# Mutating a nanobody against a NIPSNAP domain-containing protein

One glutamate stood out on the helical face of the target, a bacterial NIPSNAP domain-containing protein: three side chains of the starting nanobody converged on it. All structures and binding effects described here were computed, and none was measured in an experiment.

Target sequence: MNLRNILMDIHALEEDLIFFENKYGVRSETFYAVYSMGEEPEDDNWVLDFGEWGSVYKTWLVRQAEYRNEVQRIQQQTLTLNGLIQVIQSPVTQPIPA

Starting nanobody: DVQLVESGGGLVQPGGSLRLSCAASESISDARSLAWYRQGPGEQRELVAVIFGGGGTDYADSVKGRFTISRDNAKNMVYLLMSNLRPEDTAVYYCNRLRDKPWGQGTQVTVSS

A model of the two together, with the target as the first chain:
């Protein structure tokens, strides 16, 4: 596992979220709360955008949870910020002790 | 620009299976998401399946449980395995990165008895 790769994925998904938020003027959390209840787009031109936006937002939530979980796992081995940064920035993959 | 070329379409009977392929001109191992879309006769193009950079997938309700999206980064390929096909699955199928334009030529899938 690589925290750096999870972070890169989160940032890429956020670029997609920002694109839709700028286009429609609605924050992604608000969009998803309404969209996930089954609201159909009023404009047929929005159908593809809303499907994509919803999928991106769901995946962004999952990747954030994965990041939190991996940080938690590393913190069981070090309790300091310096230690955490050293593990994250290490070029060598650190195996999880058995 | 990454160019994506769809193939594998054809005529198939209801209940049949078909695997679509999407060949990329450049590496697709980055974090960008890849998707299959379709457009039926007289219909709007719709998102069918997505595979995200981290490996997660999402599907339109109409195909969930019947279609499987996958990617092979070493071969620069994206696949859509379609099972238990129905006449309403008849469409031109397109592959693209999420949010990207323009569209390729697509590949025609026709489900007819």
């Amino acid at each position: 596992m690589n925290l750096r790769n999870i972070l890169m994925d989160i940032h890429a998904l956020e670029e997609d979220l920002i694109f839709f938020e700028n286009k429609y003027g609605v924050r992604s959390e608000t969009f998803y709360a309404v969209y996930s209840m089954g609201e159909e787009p009023e404009d047929d031109n929005w159908v593809l955008d809303f499907g994509e936006w919803g999928s991106v937002y769901k995946t962004w939530l999952v990747r954030q949870a994965e990041y939190r979980n991996e940080v938690q796992r590393i913190q069981q081995q070090t309790l300091t910020l310096n230690g955490l940064i050293q593990v994250i920035q290490s070029p060598v993959t650190q195996p999880i002790p058995a | 620009d990454v160019q994506l070329v769809e193939s594998g379409g054809g005529l198939v009977q209801p209940g049949g299976s078909l695997r679509l392929s999407c060949a990329a001109s450049e590496s697709i191992s980055d974090a960008r998401s890849l998707a299959w879309y379709r457009q039926g006769p007289g219909e709007q193009r719709e998102l069918v399946a997505v595979i995200f950079g981290g490996g997660g997938t999402d599907y339109a309700d109409s195909v969930k449980g019947r279609f499987t999206i996958s990617r092979d980064n070493a071969k620069n390929m994206v696949y859509l395995l379609m099972s238990n096909l129905r006449p309403e699955d008849t469409a031109v199928y397109y592959c693209n990165r999420l949010r990207d334009k323009p569209w390729g030529q697509g590949t025609q899938v026709t489900v007819s008895s």

Numbering ran sequentially along each chain, without an antibody scheme. That glutamate, target Glu52, met binder Tyr37, Leu47 and Leu98. In the binder's CDR2 loop, Phe52 rested against target Leu13, Ser55, Val56 and Thr59. In its CDR3, Arg99 formed a salt bridge with target Asp16 and lay against Phe19 and Phe20.

## F52S/L98H

F52S/L98H was predicted to leave the complex about as stable as before, so the starting design stayed the running best. Binder Ser52 kept only target Leu13 of the ring's four partners but hydrogen-bonded to Asp9, while binder His98 lost the contact with target Glu52. New contacts, including a bond from the binder's Gly54 backbone to target Arg63, may have offset the lost packing.

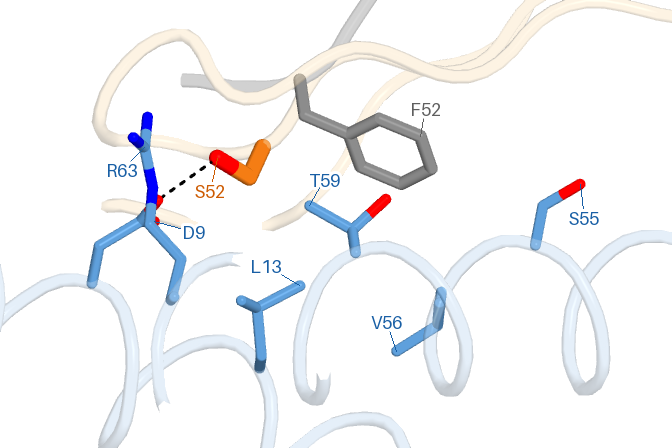
F52S near target Asp9, Leu13 and Thr59, with the old side chain gray, the new one orange and target residues blue. Dashes in these pictures mark polar contacts in a single prediction; the text counts only contacts that most of the models share.

## G56A

G56A was predicted to stabilize the complex greatly and became the running best. Binder Gly56 had made no lasting contact. Ala56 packed against target Asp9 and Arg63 and hydrogen-bonded to Asp9 through its backbone, and the binder's Gly54 backbone gained a bond to target Arg63. The methyl group probably filled a small space while steadying the glycine-rich loop.

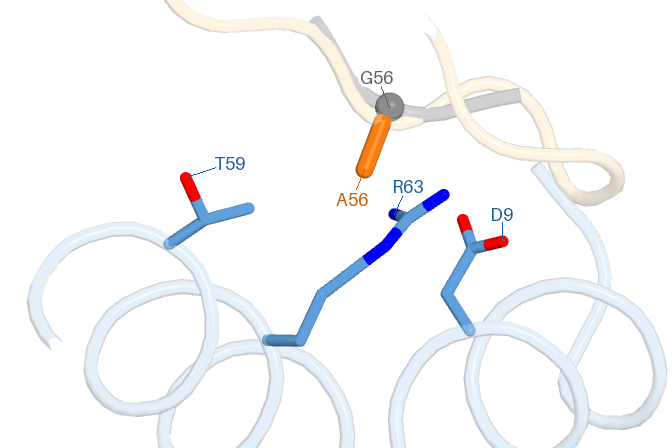
G56A beside target Asp9, Thr59 and Arg63, with the old binder laid onto the new pose.

## F52Y/D100G

Together, F52Y/D100G were predicted to stabilize the complex, and both were carried forward. In the running best, binder Phe52 had touched target Leu13 and Thr59, whereas Tyr52 touched only Leu13. Binder position 100 had no steady contact either way, and Arg99 lost its packing against target Asp16. These contacts did not explain the gain, and neither mutation could be credited alone.

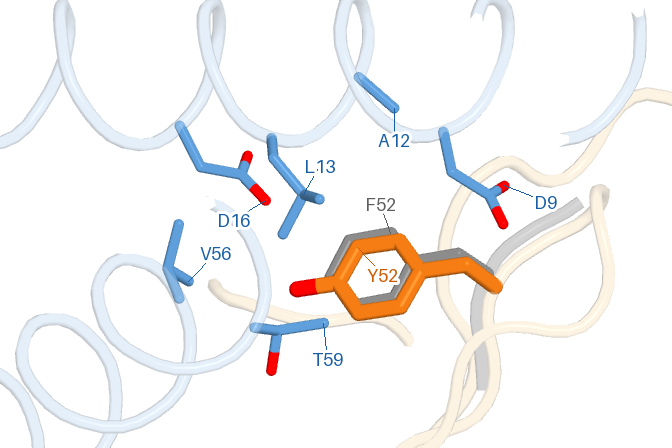
F52Y among target Leu13, Asp16, Val56 and Thr59.

## R32F

A large destabilization of the complex was predicted for R32F, which was dropped. Binder Arg32, in CDR1, had packed against target Ala12 and formed a salt bridge with Glu15. The mutant could not be placed reliably on the target, so its contacts were unknown, although losing the charge pair was a plausible cause.

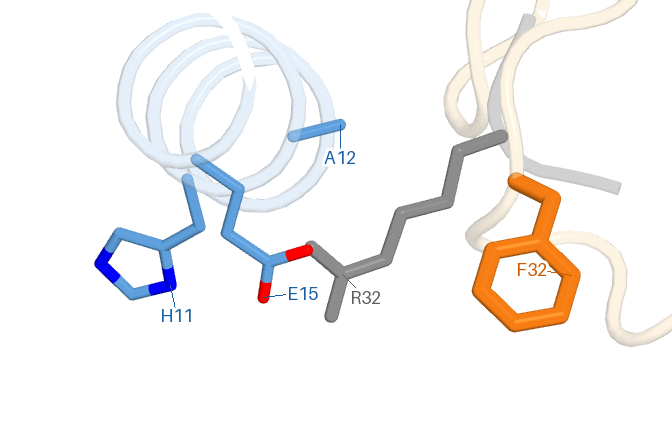
R32F near target His11, Ala12 and Glu15.

## G54K

G54K was predicted to destabilize the complex and was not kept. The backbone of binder Gly54 had hydrogen-bonded to target Asp9 and Arg63, while Lys54 only packed against target Met8 and Asp9. Glycine allows backbone angles that other residues resist, and those bonds may have required them.

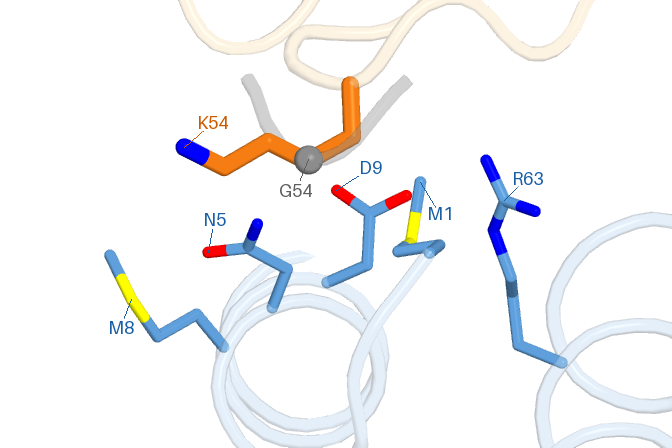
G54K beside target Met8, Asp9 and Arg63.

## G55R

The G55R mutant was set aside with a predicted destabilization of the complex. Binder Gly55 had bonded through its backbone to target Asp9, but Arg55 found no steady partner. Binder Ala56 also lost target Asp9, and binder Gly54 lost target Arg63. New bonds from binder Tyr52 to target Ser55 and Val56 apparently did not compensate.

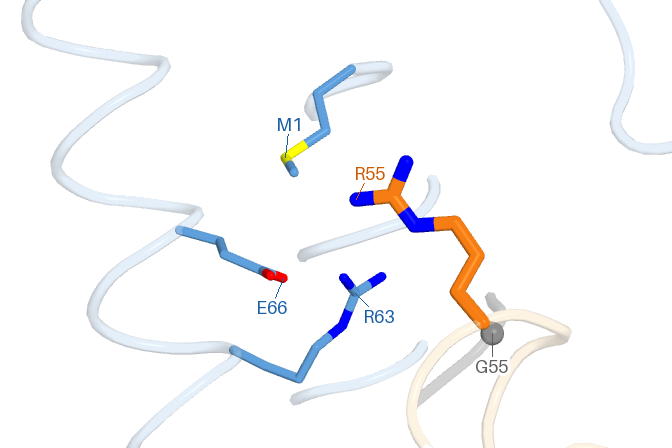
G55R near target Met1, Arg63 and Glu66, with the old binder laid onto the new pose.

## R32K/G53S

R32K/G53S was predicted to stabilize the complex and became the running best. Binder Lys32 kept the arginine's packing against target Ala12 and its salt bridge with Glu15. Binder Ser53, like the glycine before it, only grazed target Met8 and Asp9. The unchanged contacts showed neither why the pair helped nor which mutation mattered.

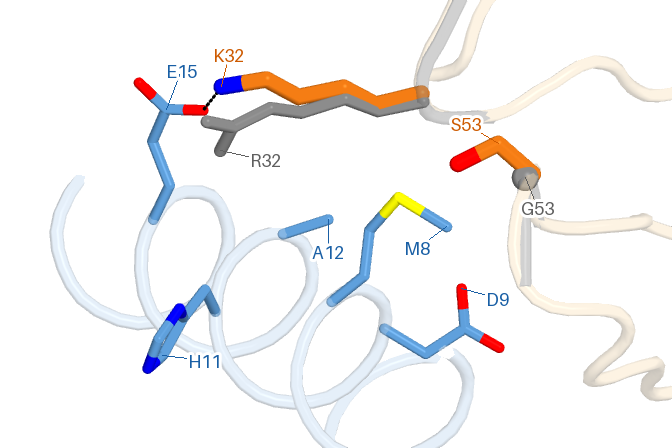
R32K/G53S with target Met8, Asp9, Ala12 and Glu15.

## D30G/Y52F

The prediction for D30G/Y52F was a destabilized complex, so the running best stood. Binder position 30 had no steady contact before or after. Binder Phe52 added target Ser55 and Val56 to the tyrosine's partners, by then Leu13 and Thr59. However, binder Lys32 lost both its contacts and Gly54 lost its bond to target Asp9, which may have outweighed the extra packing.

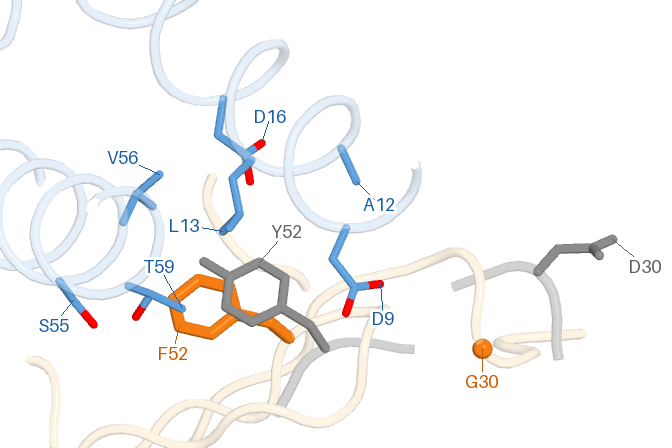
D30G/Y52F with target Leu13, Ser55, Val56 and Thr59.

## D58N

D58N left predicted stability essentially unchanged and was not adopted. Binder Asn58 kept the hydrogen bond to target Ser55 and packed against it, but gave up the salt bridge with target Lys58. A close approach between that lysine and binder Lys64 also disappeared, so a lost attraction and a relieved repulsion may have cancelled.

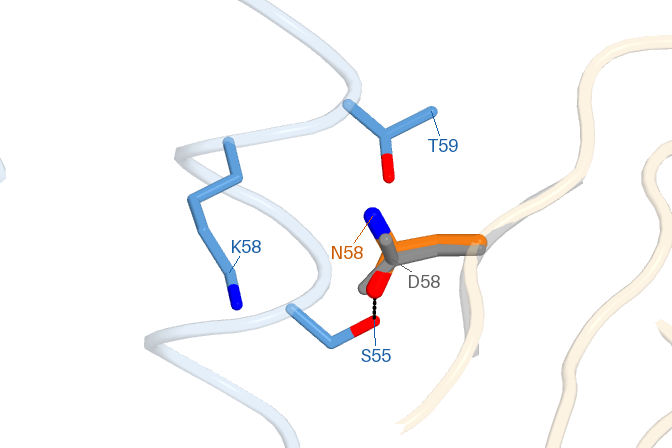
D58N beside target Ser55, Lys58 and Thr59.

## G55F/A56Y

G55F/A56Y was predicted to destabilize the complex severely and was discarded. Binder Tyr56 reached target Val62, Arg63 and Glu66, hydrogen-bonding to the last two, while binder Phe55 had no steady partner. All three backbone bonds from binder positions 54 to 56 to target Asp9 vanished, and binder Lys32 switched from target Glu15 to Asp9. The bulky rings probably displaced the loop.

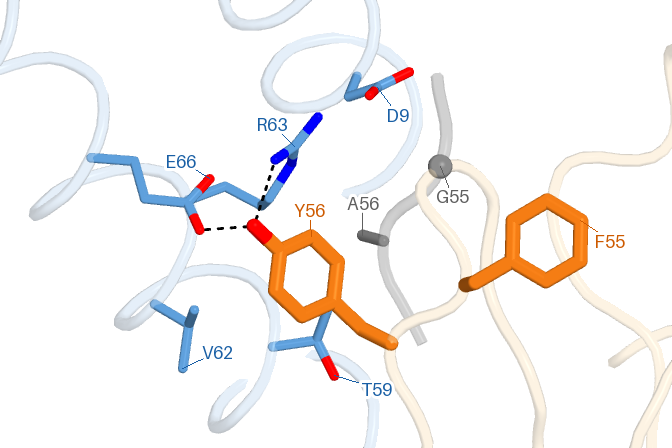
G55F/A56Y near target Asp9, Val62, Arg63 and Glu66.

## G55H/A56T

With G55H/A56T the complex was predicted to be destabilized, and neither mutation was kept. Binder Thr56 hydrogen-bonded to target Arg63, and binder His55 made no lasting contact. The loop's backbone bonds to target Asp9 were again lost, as was the salt bridge from binder Lys32 to target Glu15. The new side-chain bond seemed a poor exchange.

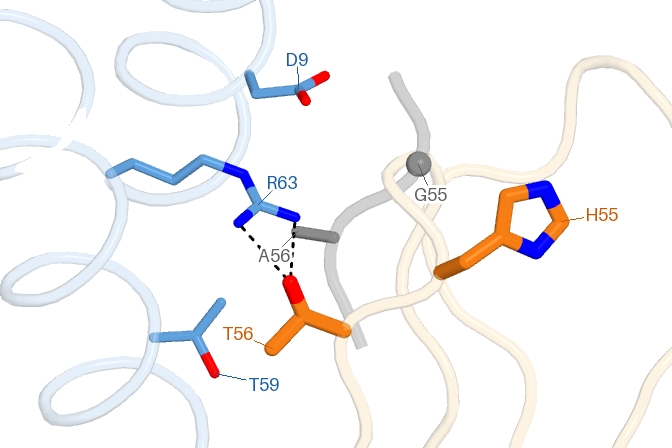
G55H/A56T near target Asp9, Thr59 and Arg63.

## G54L/D58E

G54L/D58E, predicted to destabilize the complex strongly, was dropped. Binder Leu54 packed against target Met1, Asp9 and Arg63 in place of glycine's backbone bonds, and binder Gly55 and Ala56 lost their bonds to Asp9. Binder Glu58 kept the salt bridge with target Lys58 but not the hydrogen bond to Ser55. The trade at position 54 resembled G54K, though either mutation could have contributed.

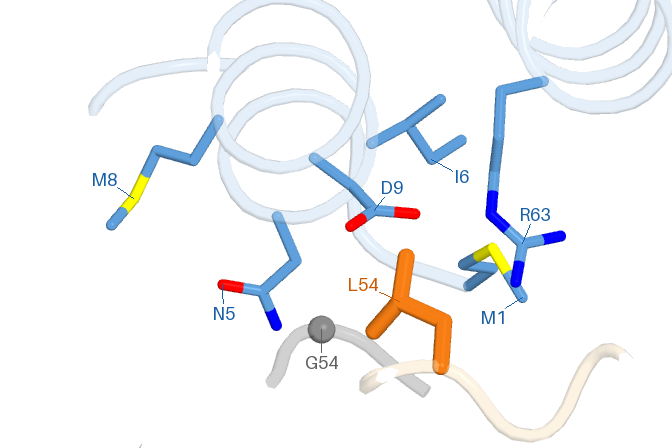
G54L among target Met1, Asp9 and Arg63.

## Y52H/A56S

Y52H/A56S brought a large predicted destabilization and was not retained. Binder His52 packed against target Leu13, Val56 and Thr59 and hydrogen-bonded to Ser55 and Thr59. Binder Ser56 bonded to target Arg63, and binder Ser53 to target Asp9 and Arg63. Yet binder positions 54 to 56 all lost their backbone bonds to Asp9, which suggested that the new polar contacts could not replace them.

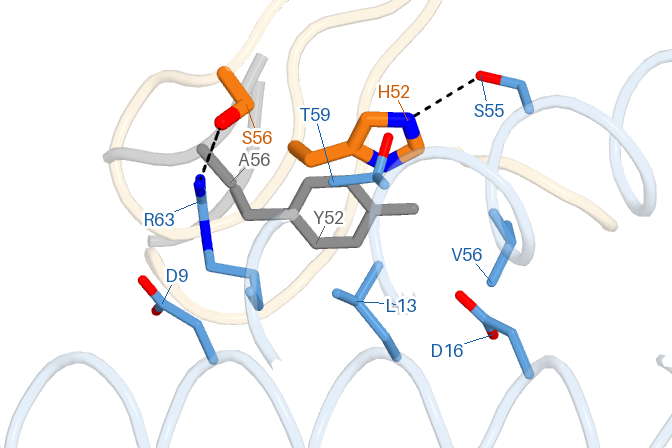
Y52H/A56S with target Asp9, Leu13, Ser55, Thr59 and Arg63.

## Y52F/R99F

Y52F/R99F was predicted to destabilize the complex greatly, leaving the running best in place. Binder Arg99 had paired with target Asp16, lain against Phe19 and Phe20, and made a backbone bond to Glu52. In an altered pose, binder Phe99 touched only target Gly51, while binder Phe52 added target Ser55 and Val56. Arginine probably suited this patch by offering both a positive charge and a flat group to lay against rings.

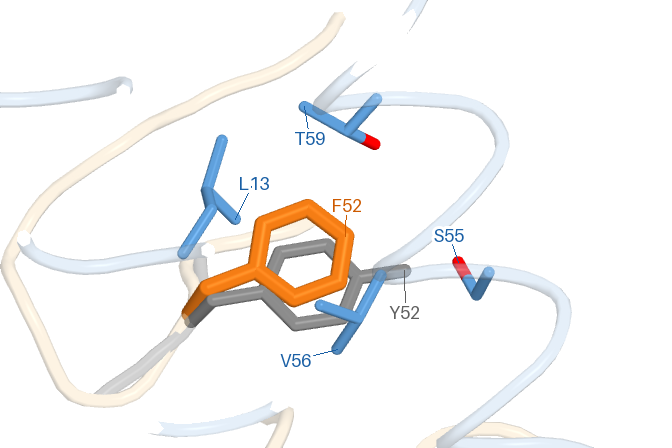
Y52F with target Leu13, Ser55, Val56 and Thr59, the old binder laid onto the new pose.

## Y52F/A56S

Destabilization of the complex was predicted for Y52F/A56S, and it was set aside. Binder Phe52 kept the tyrosine's packing partners. Binder Ser56 held the backbone bond to target Asp9 and added hydrogen bonds to Asp9 and Arg63, but no longer packed against Asp9. Binder Gly55 lost its bond to that aspartate, a possible cost that could not be assigned to either mutation.

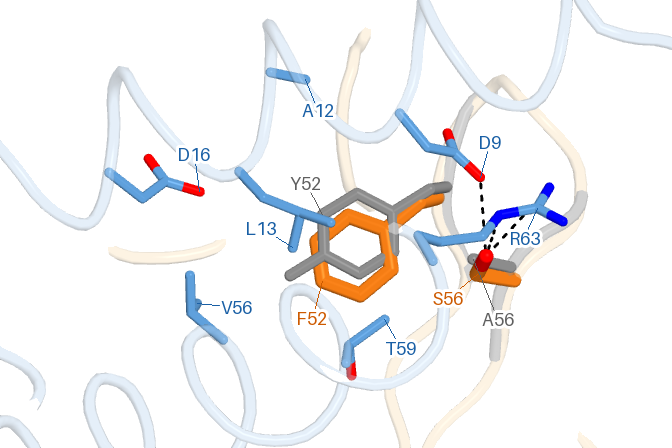
Y52F/A56S beside target Asp9, Leu13, Thr59 and Arg63.

## G55A/A56W

G55A/A56W was predicted to destabilize the complex and was not carried forward. Binder Trp56 lay against target Val62 and Arg63, and binder Ala55 had no steady contact. The loop lost its backbone bonds to target Asp9 and Arg63, and binder Lys32 lost target Glu15. Added bulk again seemed to unseat the loop.

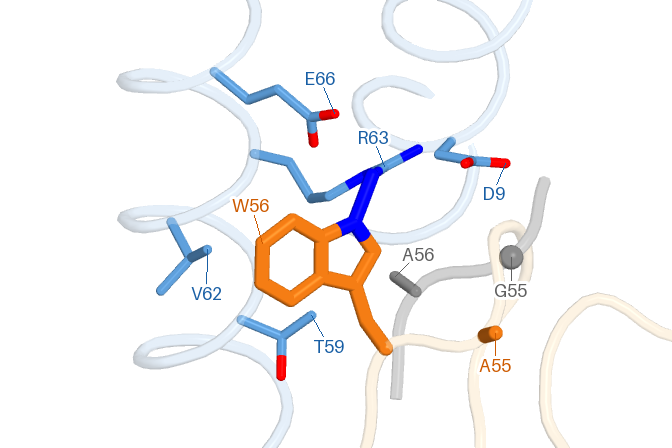
G55A/A56W near target Asp9, Val62 and Arg63.

## Y52L

Y52L was predicted to be roughly neutral, so tyrosine stayed. Binder Leu52 kept the packing against target Leu13 and exchanged Thr59 for Asp9. An aromatic ring therefore appeared dispensable at this position.

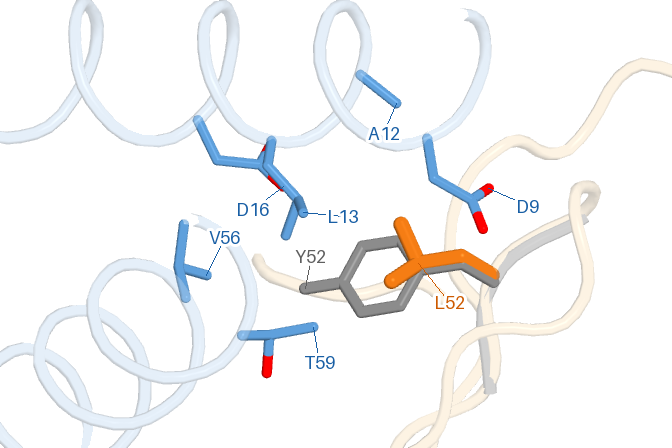
Y52L among target Asp9, Leu13 and Thr59.

## G55V/R99H

For G55V/R99H the prediction was a sharply destabilized complex, and the mutant was discarded. Binder Val55 lost the backbone bond to target Asp9, and binder Gly54 lost target Arg63. Binder His99 kept the contacts with target Phe19, Phe20 and Glu52, but met Asp16 with a hydrogen bond instead of a salt bridge. Either the disturbed loop or histidine's weaker charge could have been responsible.

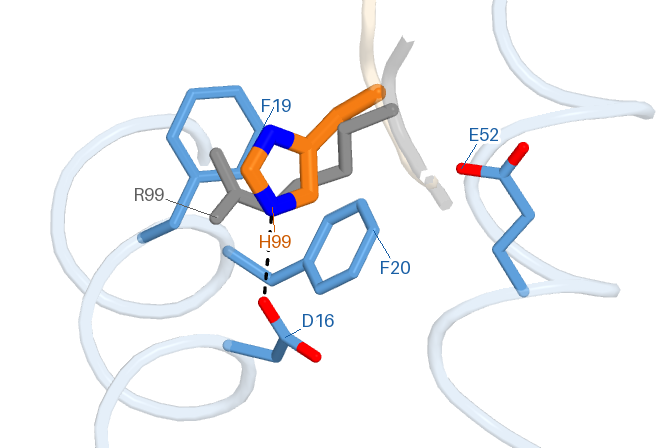
R99H with target Asp16, Phe19, Phe20 and Glu52.

## R32K/F52Y/G53S/G56A/D100G

The best design overall carried R32K/F52Y/G53S/G56A/D100G. It was predicted to form a far more stable complex than the starting nanobody, with a confidently modelled interface.

Final sequence: DVQLVESGGGLVQPGGSLRLSCAASESISDAKSLAWYRQGPGEQRELVAVIYSGGATDYADSVKGRFTISRDNAKNMVYLLMSNLRPEDTAVYYCNRLRGKPWGQGTQVTVSS

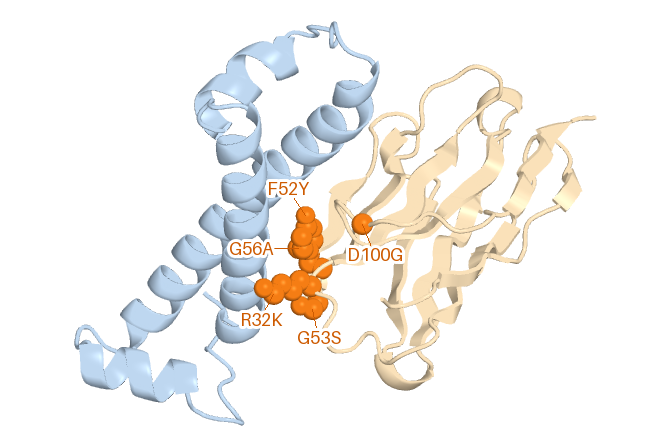
The whole final complex, target pale blue and binder pale orange, with side chains that differ from the start as orange spheres.

The predictions favored a compact CDR2 whose backbone bonded to target Asp9 and Arg63: glycine at binder positions 54 and 55, and alanine at 56, the clearest single gain. They also favored positive side chains at binder position 32, facing target Glu15, and probably at 99, facing target Asp16, Phe19 and Phe20, although Arg99 was never mutated alone. Binder position 52 accepted tyrosine or leucine against target Leu13, and position 58 accepted aspartate or asparagine beside target Ser55. Binder Tyr37, Gln44, Leu47 and Trp103 covered the patch of target Asp44, Val47, Leu48 and Glu52 and went untested.

The predictions disfavored phenylalanine at binder position 32 and every replacement tried for Gly54 or Gly55. Residues larger than alanine at 56 also fared poorly, though always alongside a second mutation. Extra side-chain contacts were not favored when they came at the cost of the loop's backbone bonds to target Asp9.